# Tuning a nanobody against a Bacteroidota anti-sigma factor antagonist

One lysine stood out on this target, an anti-sigma factor antagonist from Bacteroidota. It sat on a loop in an otherwise helical site, and the starting binder, a 125-residue nanobody, met it with two framework phenylalanines. Every structure and binding effect described here came from computed models of the complex, with nothing measured.

Target sequence: MLVIDKNNPGYVVASFPQDKQRLNVVVSDEFKKQLYKLIDDGASVVIVDFTHVDFIDSSGFGAIVATFNHARNHQVTFKLCCIASSVMNLIKITKLDQVLQIYPSLDEAIQSIS

Starting nanobody: EVQLVESGGGLVQPGGSLRLSCAASGVTYDILVMGWFRQAPGKGREFVATHNSLLGGPRTNYADSVKGRFTISRDNAGNSVYLQMNSLRAEDTAVYYCLFIEGDLGSGAPIHYYWGQGTQVTVSS

The two are predicted to dock like this:
């Protein structure tokens, strides 16, 4: 479900190819599996671009938190970007914005790696 | 299923203090975040304070309007969160709600959000 761009020195970008993507119980296990593989295979920085995601439910947030924890345990930096305002409101209510590294754009997420 | 019981609200003079409590029962998974929100008449629910235990130790965060006056704390043995409110002002008048977020960090099971029914805090001369 994710498109993986490994053509960057020092970081990997995962993005959603489908517009109006929902991150819910239907896809959360595959999302987690794809990102765990990047982490397990030795990525140093993983950035997830949420440009096309317009909805995240409790299963999607569970997958994000589990992936964050997995990355932390493997000393992999996990960053998110381009989260729509409606989704960002849900992240703030859940207080996940206090745990996750979130950026308004991919460029800003990349610039934060220094 | 998590059930939350709030207490400690009441009427207090400006400059006074109150201590809010919120106790959770029925917790099945890890408690990821505990917090307090408030809602004044005619306004939306606003963030007050959180206690986050996700990353290698307790982390607290406060709304700017309450920093230095309010302190959030947690009962290490139980599933209770407290809000010590000092130097209370008229603008602190609101219904205060506790929030618990429960989840499983290892499996990625769904995150569950629970709100208390609210406790009234009134700061008046």
């Amino acid at each position: 479900m994710l498109v993986i761009d490994k053509n960057n020195p020092g970081y990997v970008v995962a993005s959603f190819p489908q517009d109006k993507q929902r991150l819910n119980v239907v896809v959360s296990d595959e999302f987690k599996k794809q990102l765990y593989k990047l982490i397990d295979d030795g990525a140093s920085v993983v950035i997830v671009d949420f440009t096309h995601v317009d909805f995240i439910d409790s299963s999607g947030f569970g997958a994000i938190v589990a992936t964050f924890n997995h990355a932390r345990n493997h000393q992999v930096t996990f960053k998110l970007c381009c989260i729509a305002s409606s989704v960002m409101n849900l992240i703030k209510i859940t207080k996940l914005d206090q745990v996750l590294q979130i950026y308004p754009s991919l460029d800003e997420a990349i610039q934060s790696i220094s | 299923e998590v059930q939350l019981v709030e207490s400690g609200g009441g009427l207090v003079q400006p400059g006074g203090s109150l201590r809010l409590s919120c106790a959770a029962s029925g917790v099945t998974y890890d408690i990821l975040v505990m917090g307090w929100f408030r809602q004044a008449p005619g306004k939306g629910r606003e963030f007050v304070a959180t206690h986050n235990s996700l990353l290698g130790g307790p982390r607290t965060n406060y709304a700017d309007s309450v920093k230095g006056r309010f302190t959030i704390s947690r009962d290490n043995a139980g599933n209770s969160v407290y809000l010590q409110m000092n130097s209370l002002r008229a603008e602190d008048t609101a219904v205060y709600y506790c929030l618990f977020i429960e989840g499983d960090l290892g499996s990625g099971a769904p995150i569950h959000y629970y709100w208390g029914q609210g406790t009234q805090v009134t700061v008046s001369s």

Numbering runs sequentially along each chain and follows no antibody scheme. The lysine was target K95, flanked by binder F37, F47 and T50. The binder's CDR2 lay against target F68, Q98 and V99, while CDR3 covered the target helix from S58 to N69 and reached K32 and T94. Each mutant was made from the incumbent, meaning the best design up to that point, and compared with it.

## CDR2 and CDR3 along the helical face

The CDR2 mutant L55F had lower predicted affinity than the starting design. Binder L55 had rested against target F68 and V99, and with phenylalanine there the complex could not be modelled reliably. An aromatic ring can suit such a hydrophobic patch, but this one may have been too bulky or the wrong shape.

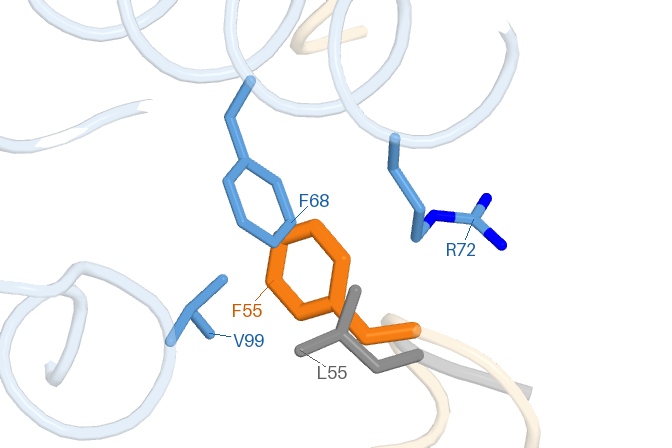
L55F overlaid on the incumbent's pose, with the old side chain in gray, the new one in orange and target F68, R72 and V99 in blue. In every panel, a dashed line is a polar contact in that particular model; some don't hold up in repeat predictions, and the text doesn't count them.

In CDR3, L105R decreased the binder's predicted affinity. The leucine had leaned on target N69, whereas the arginine mutant found no dependable placement. Arginine can hydrogen bond to asparagine, but a long, charged side chain was perhaps a poor substitute for compact nonpolar packing.

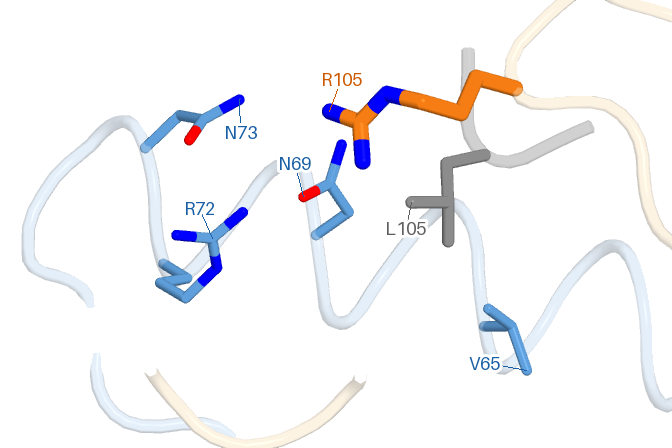
L105R overlaid on the incumbent's pose, beside target V65, N69, R72 and N73.

Together, L55S in CDR2 and Y113P in CDR3 lowered modelled binding. Serine removed most of the side chain that had met target F68 and V99, and proline replaced a tyrosine that only grazed target T94, while also restricting the backbone. The resulting pose was uncertain, and neither mutation could be blamed alone.

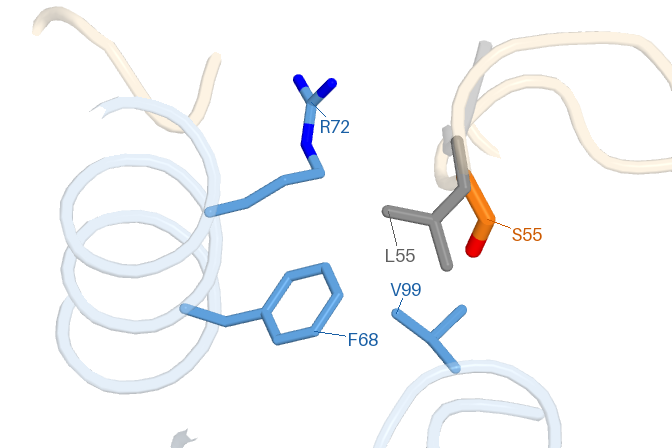
L55S overlaid on the incumbent's pose, near target F68, R72 and V99.

Predicted engagement of the target waned with the CDR3 mutation S107E. Binder S107 had hydrogen bonded to target K32 through its backbone. Glutamate beside lysine might suggest a salt bridge, but no trustworthy complex emerged to support one. A backbone bond depends on where the loop lies, and the larger, charged side chain may have disturbed that.

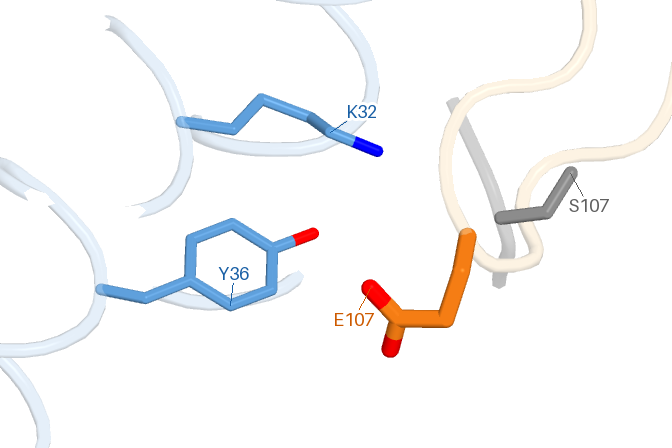
S107E with target K32 and Y36.

Relative to the incumbent, G106S made the nanobody a poorer binder in the prediction. This CDR3 glycine had only brushed target Y36, and the serine mutant had no clear binding position. So faint a contact did not explain the loss.

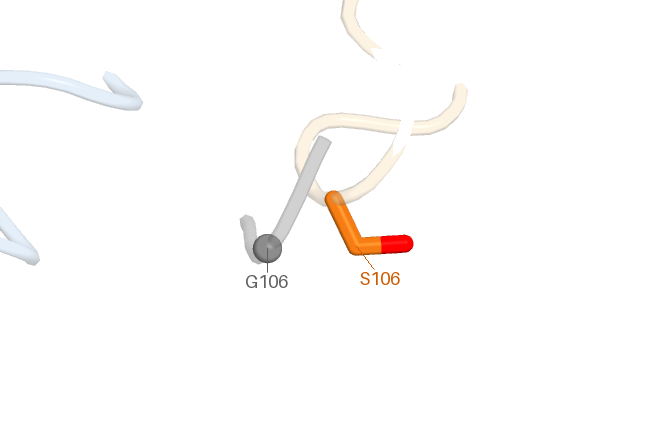
G106S, with no target residue close enough to be drawn.

Mutant I111T also came out lower in computed affinity. Binder I111 in CDR3 had made a backbone-to-backbone hydrogen bond with target S58 while its side chain nestled against F61, G62 and V65. Threonine kept the branching but was smaller and more polar, probably a poor match for that nonpolar surface, and the model no longer settled on a pose.

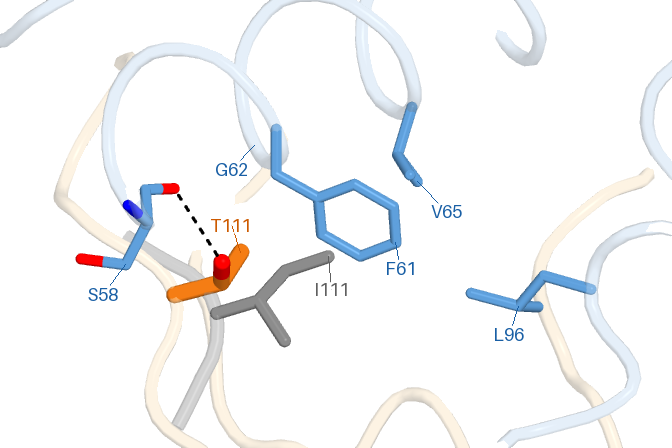
I111T among target S58, F61, G62, V65 and L96.

Pairing L54I in CDR2 with H112R in CDR3 left predicted affinity about the same, and the pair was not kept. The pose shifted, however. Binder L54 had touched target V99, whereas I54 met V65, T94 and L96. Binder position 112 made no steady contact before or after.

Elsewhere, binder L55, L99 and L105 picked up target L96, I93 and G62, respectively. In exchange, binder F37 left target K95, binder I101 left target T94, and binder T50 lost its hydrogen bond to target Q98. The gains and losses apparently cancelled.

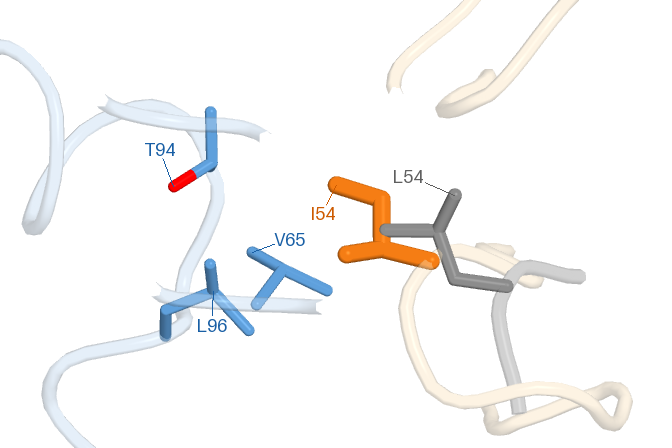
L54I with target V65, T94 and L96, the old binder overlaid on the new pose.

The CDR3 combination of P110E and Y113L lowered predicted binding. Binder P110 had sat against target S58 and S59, with Y113 just reaching target T94, and the double mutant could not be placed with confidence. Lost proline rigidity, the new charge or the missing aromatic ring could each have contributed.

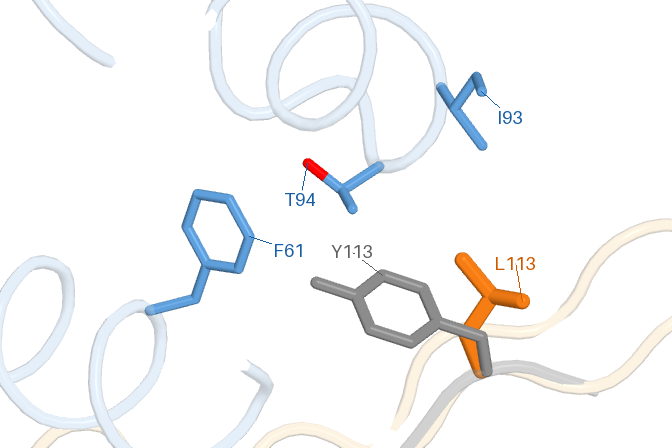
Y113L overlaid on the incumbent's pose, near target F61, I93 and T94.

With N52P in CDR2 and G108Y in CDR3, modelled engagement weakened. Binder N52 had lightly touched target Q98 and V99, and binder G108 had skimmed target K32, S59, G62, A63 and A66. No convincing complex remained. Proline might have strained CDR2, or tyrosine might have crowded the helix, but this mutant could not separate the two.

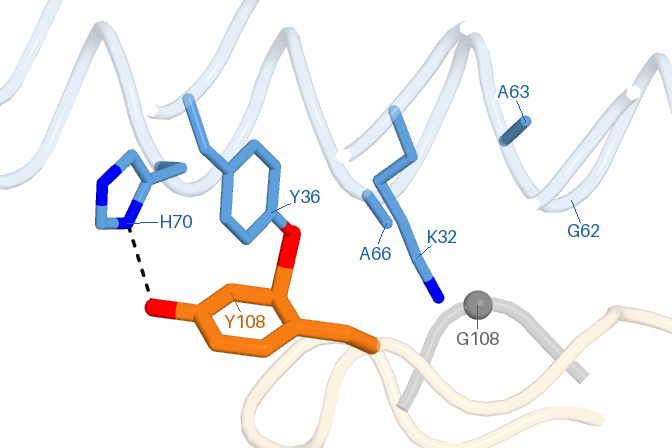
G108Y with target K32, Y36, G62, A63, A66 and H70.

P110N alone gave a poorer predicted binder than the incumbent, which was still the starting design. The proline's contacts with target S58 and S59 gave way to an unresolved pose. Although asparagine could in principle bond to those serines, the proline ring may have mattered more by holding neighbouring binder I111 in place for its backbone bond.

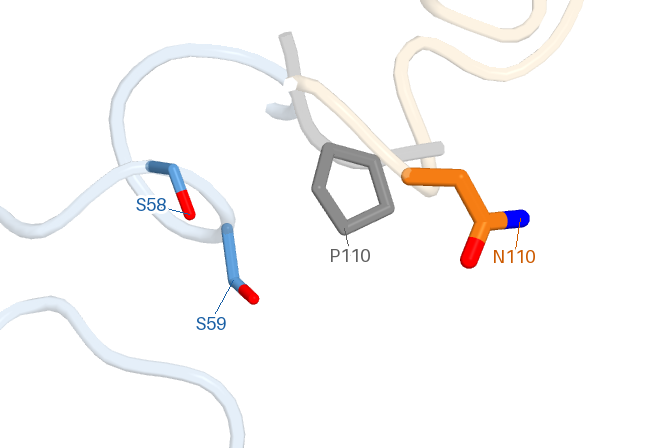
P110N beside target S58 and S59.

## CDR3 around target T94 and N69

The CDR3 double mutant I101V with L105I had far higher predicted affinity and became the incumbent. Both positions kept their partners, with binder V101 against target T94 and binder I105 against target N69. The new packing appeared elsewhere, between binder L99 and target T94 and between binder Y113 and target I93.

Valine and isoleucine both branch close to the backbone, and these modest changes of shape may have let the loop seat more snugly while staying hydrophobic. Neither was tried alone, so the credit belonged to the pair.

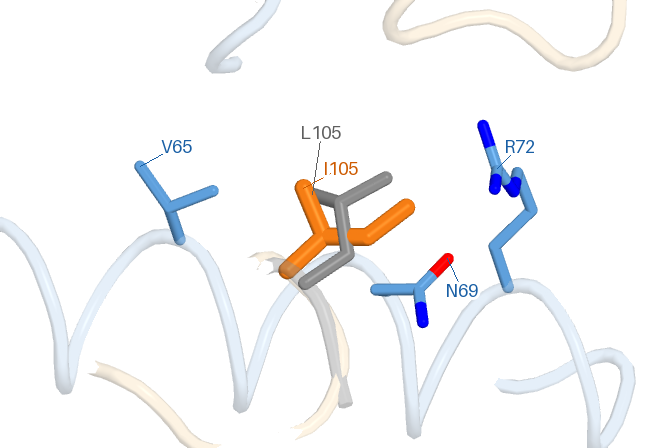
L105I with target V65, N69 and R72.

Added to that design, G106N increased the expected affinity and was carried forward. Where glycine had scarcely reached target Y36, asparagine made a hydrogen bond to target N69, although binder L54 lost its contact with target V99. An amide can both donate and accept hydrogen bonds, which suits an asparagine partner. The earlier serine may have lacked the reach, though it was tested in a different background.

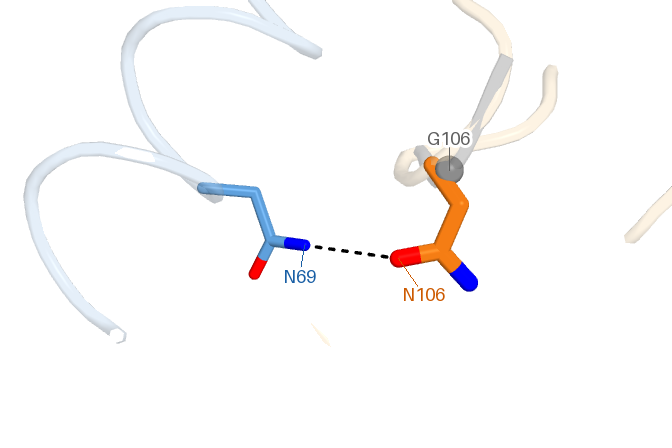
G106N beside target N69.

## CDR3 against target A63 and I93

G108A lowered computed binding. The added methyl group turned the glycine's glancing approach into packing against target A63, and binder L55 picked up target F68. However, binder S107 lost its backbone hydrogen bond to target K32, and binder P110 came away from target S59. Even a methyl group seemed enough to lever the neighbouring residues out of position.

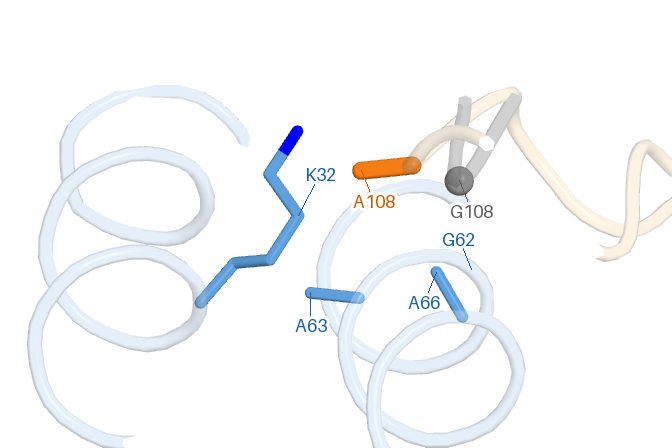
G108A with target K32, G62, A63 and A66.

Predicted engagement fell sharply with Y113P, this time as a single mutation. In the incumbent, binder Y113 lay across target L90, I93 and T94, whereas the proline mutant had no reliable pose. Proline could not offer the same broad surface to those side chains, and it may also have distorted the end of CDR3.

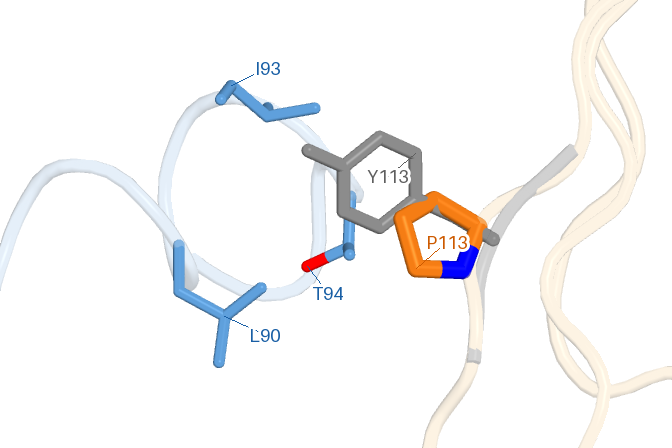
Y113P overlaid on the incumbent's pose, beside target L90, I93 and T94.

Compared with the incumbent, Y113F made a far poorer binder in the model. Phenylalanine still met target L90 and T94 but no longer I93, which binder W115 now touched. Binder L55 gained target F68, while binder I105 lost a backbone hydrogen bond to target N69 and binder P110 lost target S59.

Only a hydroxyl had been removed, so it may have helped position the ring and the loop. No hydrogen bond from it was evident, however, and the contacts did not fully explain the size of the drop.

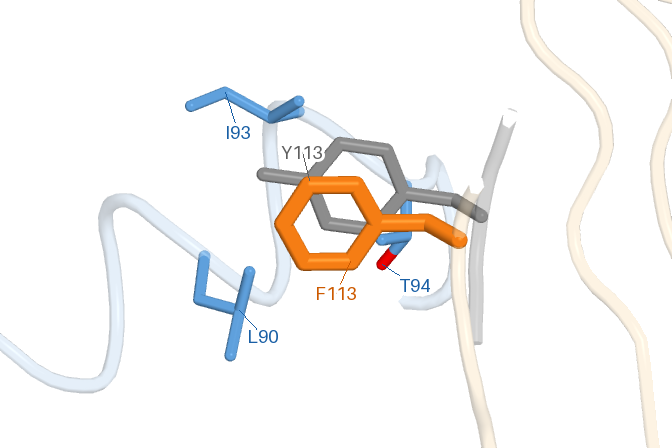
Y113F with target L90, I93 and T94.

Mutant G108F was far lower in predicted affinity. The glycine had lain close to target G62, A63 and A66, and with phenylalanine the binding position became uncertain. Such small target residues let a loop approach a helix closely, probably leaving no room for a ring.

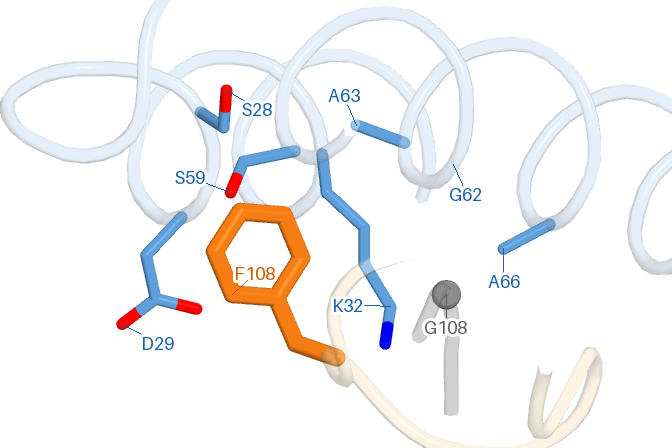
G108F with nearby target residues including K32, S59, G62, A63 and A66.

G108M likewise greatly decreased the modelled affinity. Methionine is more flexible than phenylalanine, yet it too replaced the glycine's light contacts with an ill-defined complex. Taken with alanine and the tyrosine-containing double mutant, this suggested that binder position 108 needed glycine's small size, its backbone freedom, or both.

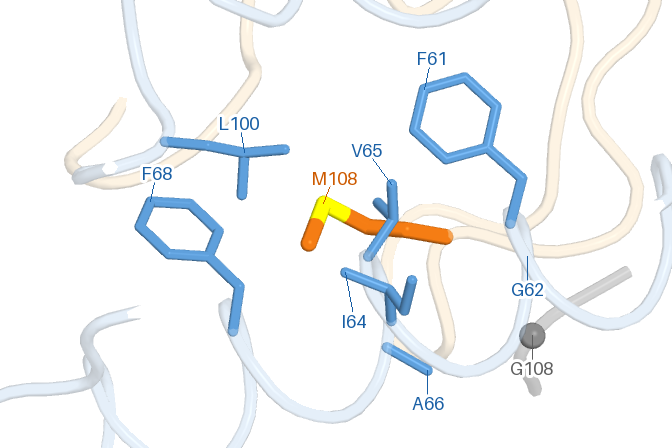
G108M overlaid on the incumbent's pose, with target residues including F61, G62, V65 and A66.

## The patches at target V99 and F61

Back in CDR2, L55Q raised predicted binding and was kept. Glutamine lay against target V99 as leucine had, and binder L54 regained its own contact with V99, although binder I105 lost its backbone hydrogen bond to target N69. Glutamine's methylene groups could preserve the packing while its polar tip tolerated solvent. That might have suited this spot better than a rigid phenylalanine or a short serine, though both were tried in the starting design, and serine only alongside another mutation.

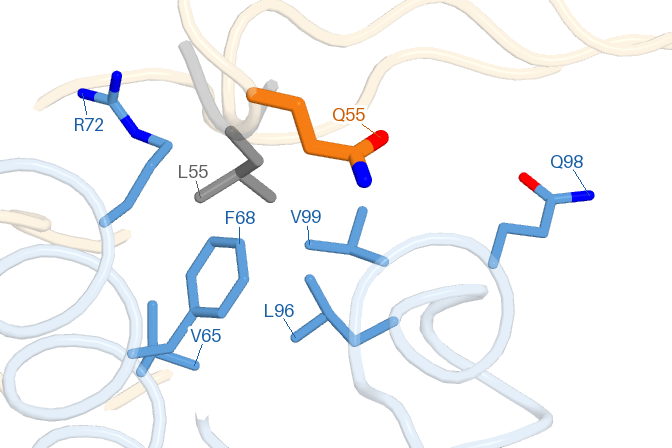
L55Q with target V65, F68, R72, L96, Q98 and V99.

Computed engagement dropped steeply with I111F in CDR3. Isoleucine had fitted against target F61, G62 and V65 while bonding to S58 through the backbone, and the mutant yielded no credible pose. The ring was probably too large to fit with that bond intact. Since the smaller, polar threonine had also lost ground, both shape and hydrophobicity appeared to matter.

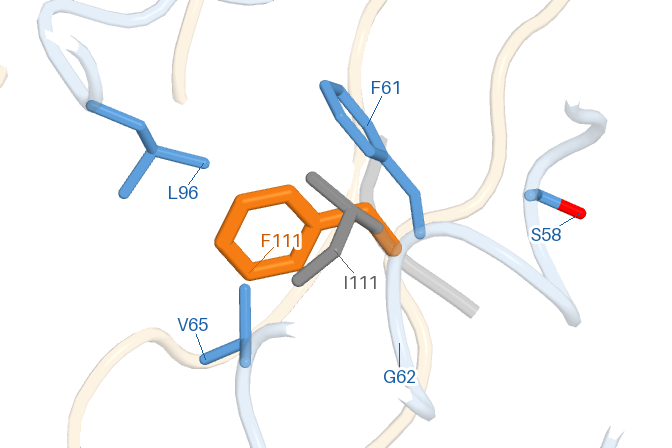
I111F among target S58, F61, G62, V65 and L96.

## The interface as a whole

The best design carried L55Q, I101V, L105I and G106N. It had a confidently modelled interface and was predicted to bind far better than the starting nanobody.

Final sequence: EVQLVESGGGLVQPGGSLRLSCAASGVTYDILVMGWFRQAPGKGREFVATHNSLQGGPRTNYADSVKGRFTISRDNAGNSVYLQMNSLRAEDTAVYYCLFVEGDINSGAPIHYYWGQGTQVTVSS

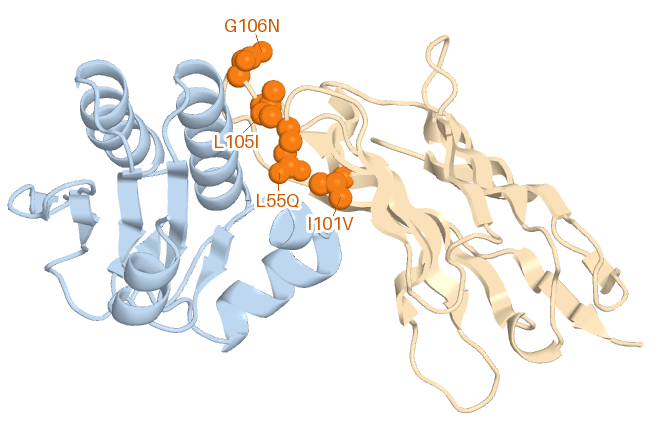
The whole final complex, with the target in pale blue, the binder in pale orange and the side chains that differ from the start as orange spheres.

The predictions favored a CDR3 fitted closely to the target helix from S58 to N69. On the binder, that meant glycine at 108, proline at 110 and isoleucine at 111, with backbone hydrogen bonds from I111 to target S58 and from S107 to target K32. Target N69 was best served by an aliphatic residue at binder 105 and a hydrogen-bonding asparagine at 106. Against target L90, I93 and T94, the models preferred tyrosine at binder 113, supported by L99 and V101, with V101 and I105 favored as a pair.

Outside CDR3, they favored binder L54 and Q55 against target V99, with the L54 backbone bonding to target R72. Binder F37, F47 and T50 held target K95, binder T50 and N61 hydrogen bonded to target Q98, and binder V33 met target L96, although these supporting positions were never varied.

The predictions argued against any of the tested side chains at binder 108, arginine at 105, glutamate at 107, phenylalanine at 55 or 111, threonine at 111, and replacing P110 or Y113. Overall, they favored modest changes of aliphatic shape and well-placed amides over added aromatic bulk or charge.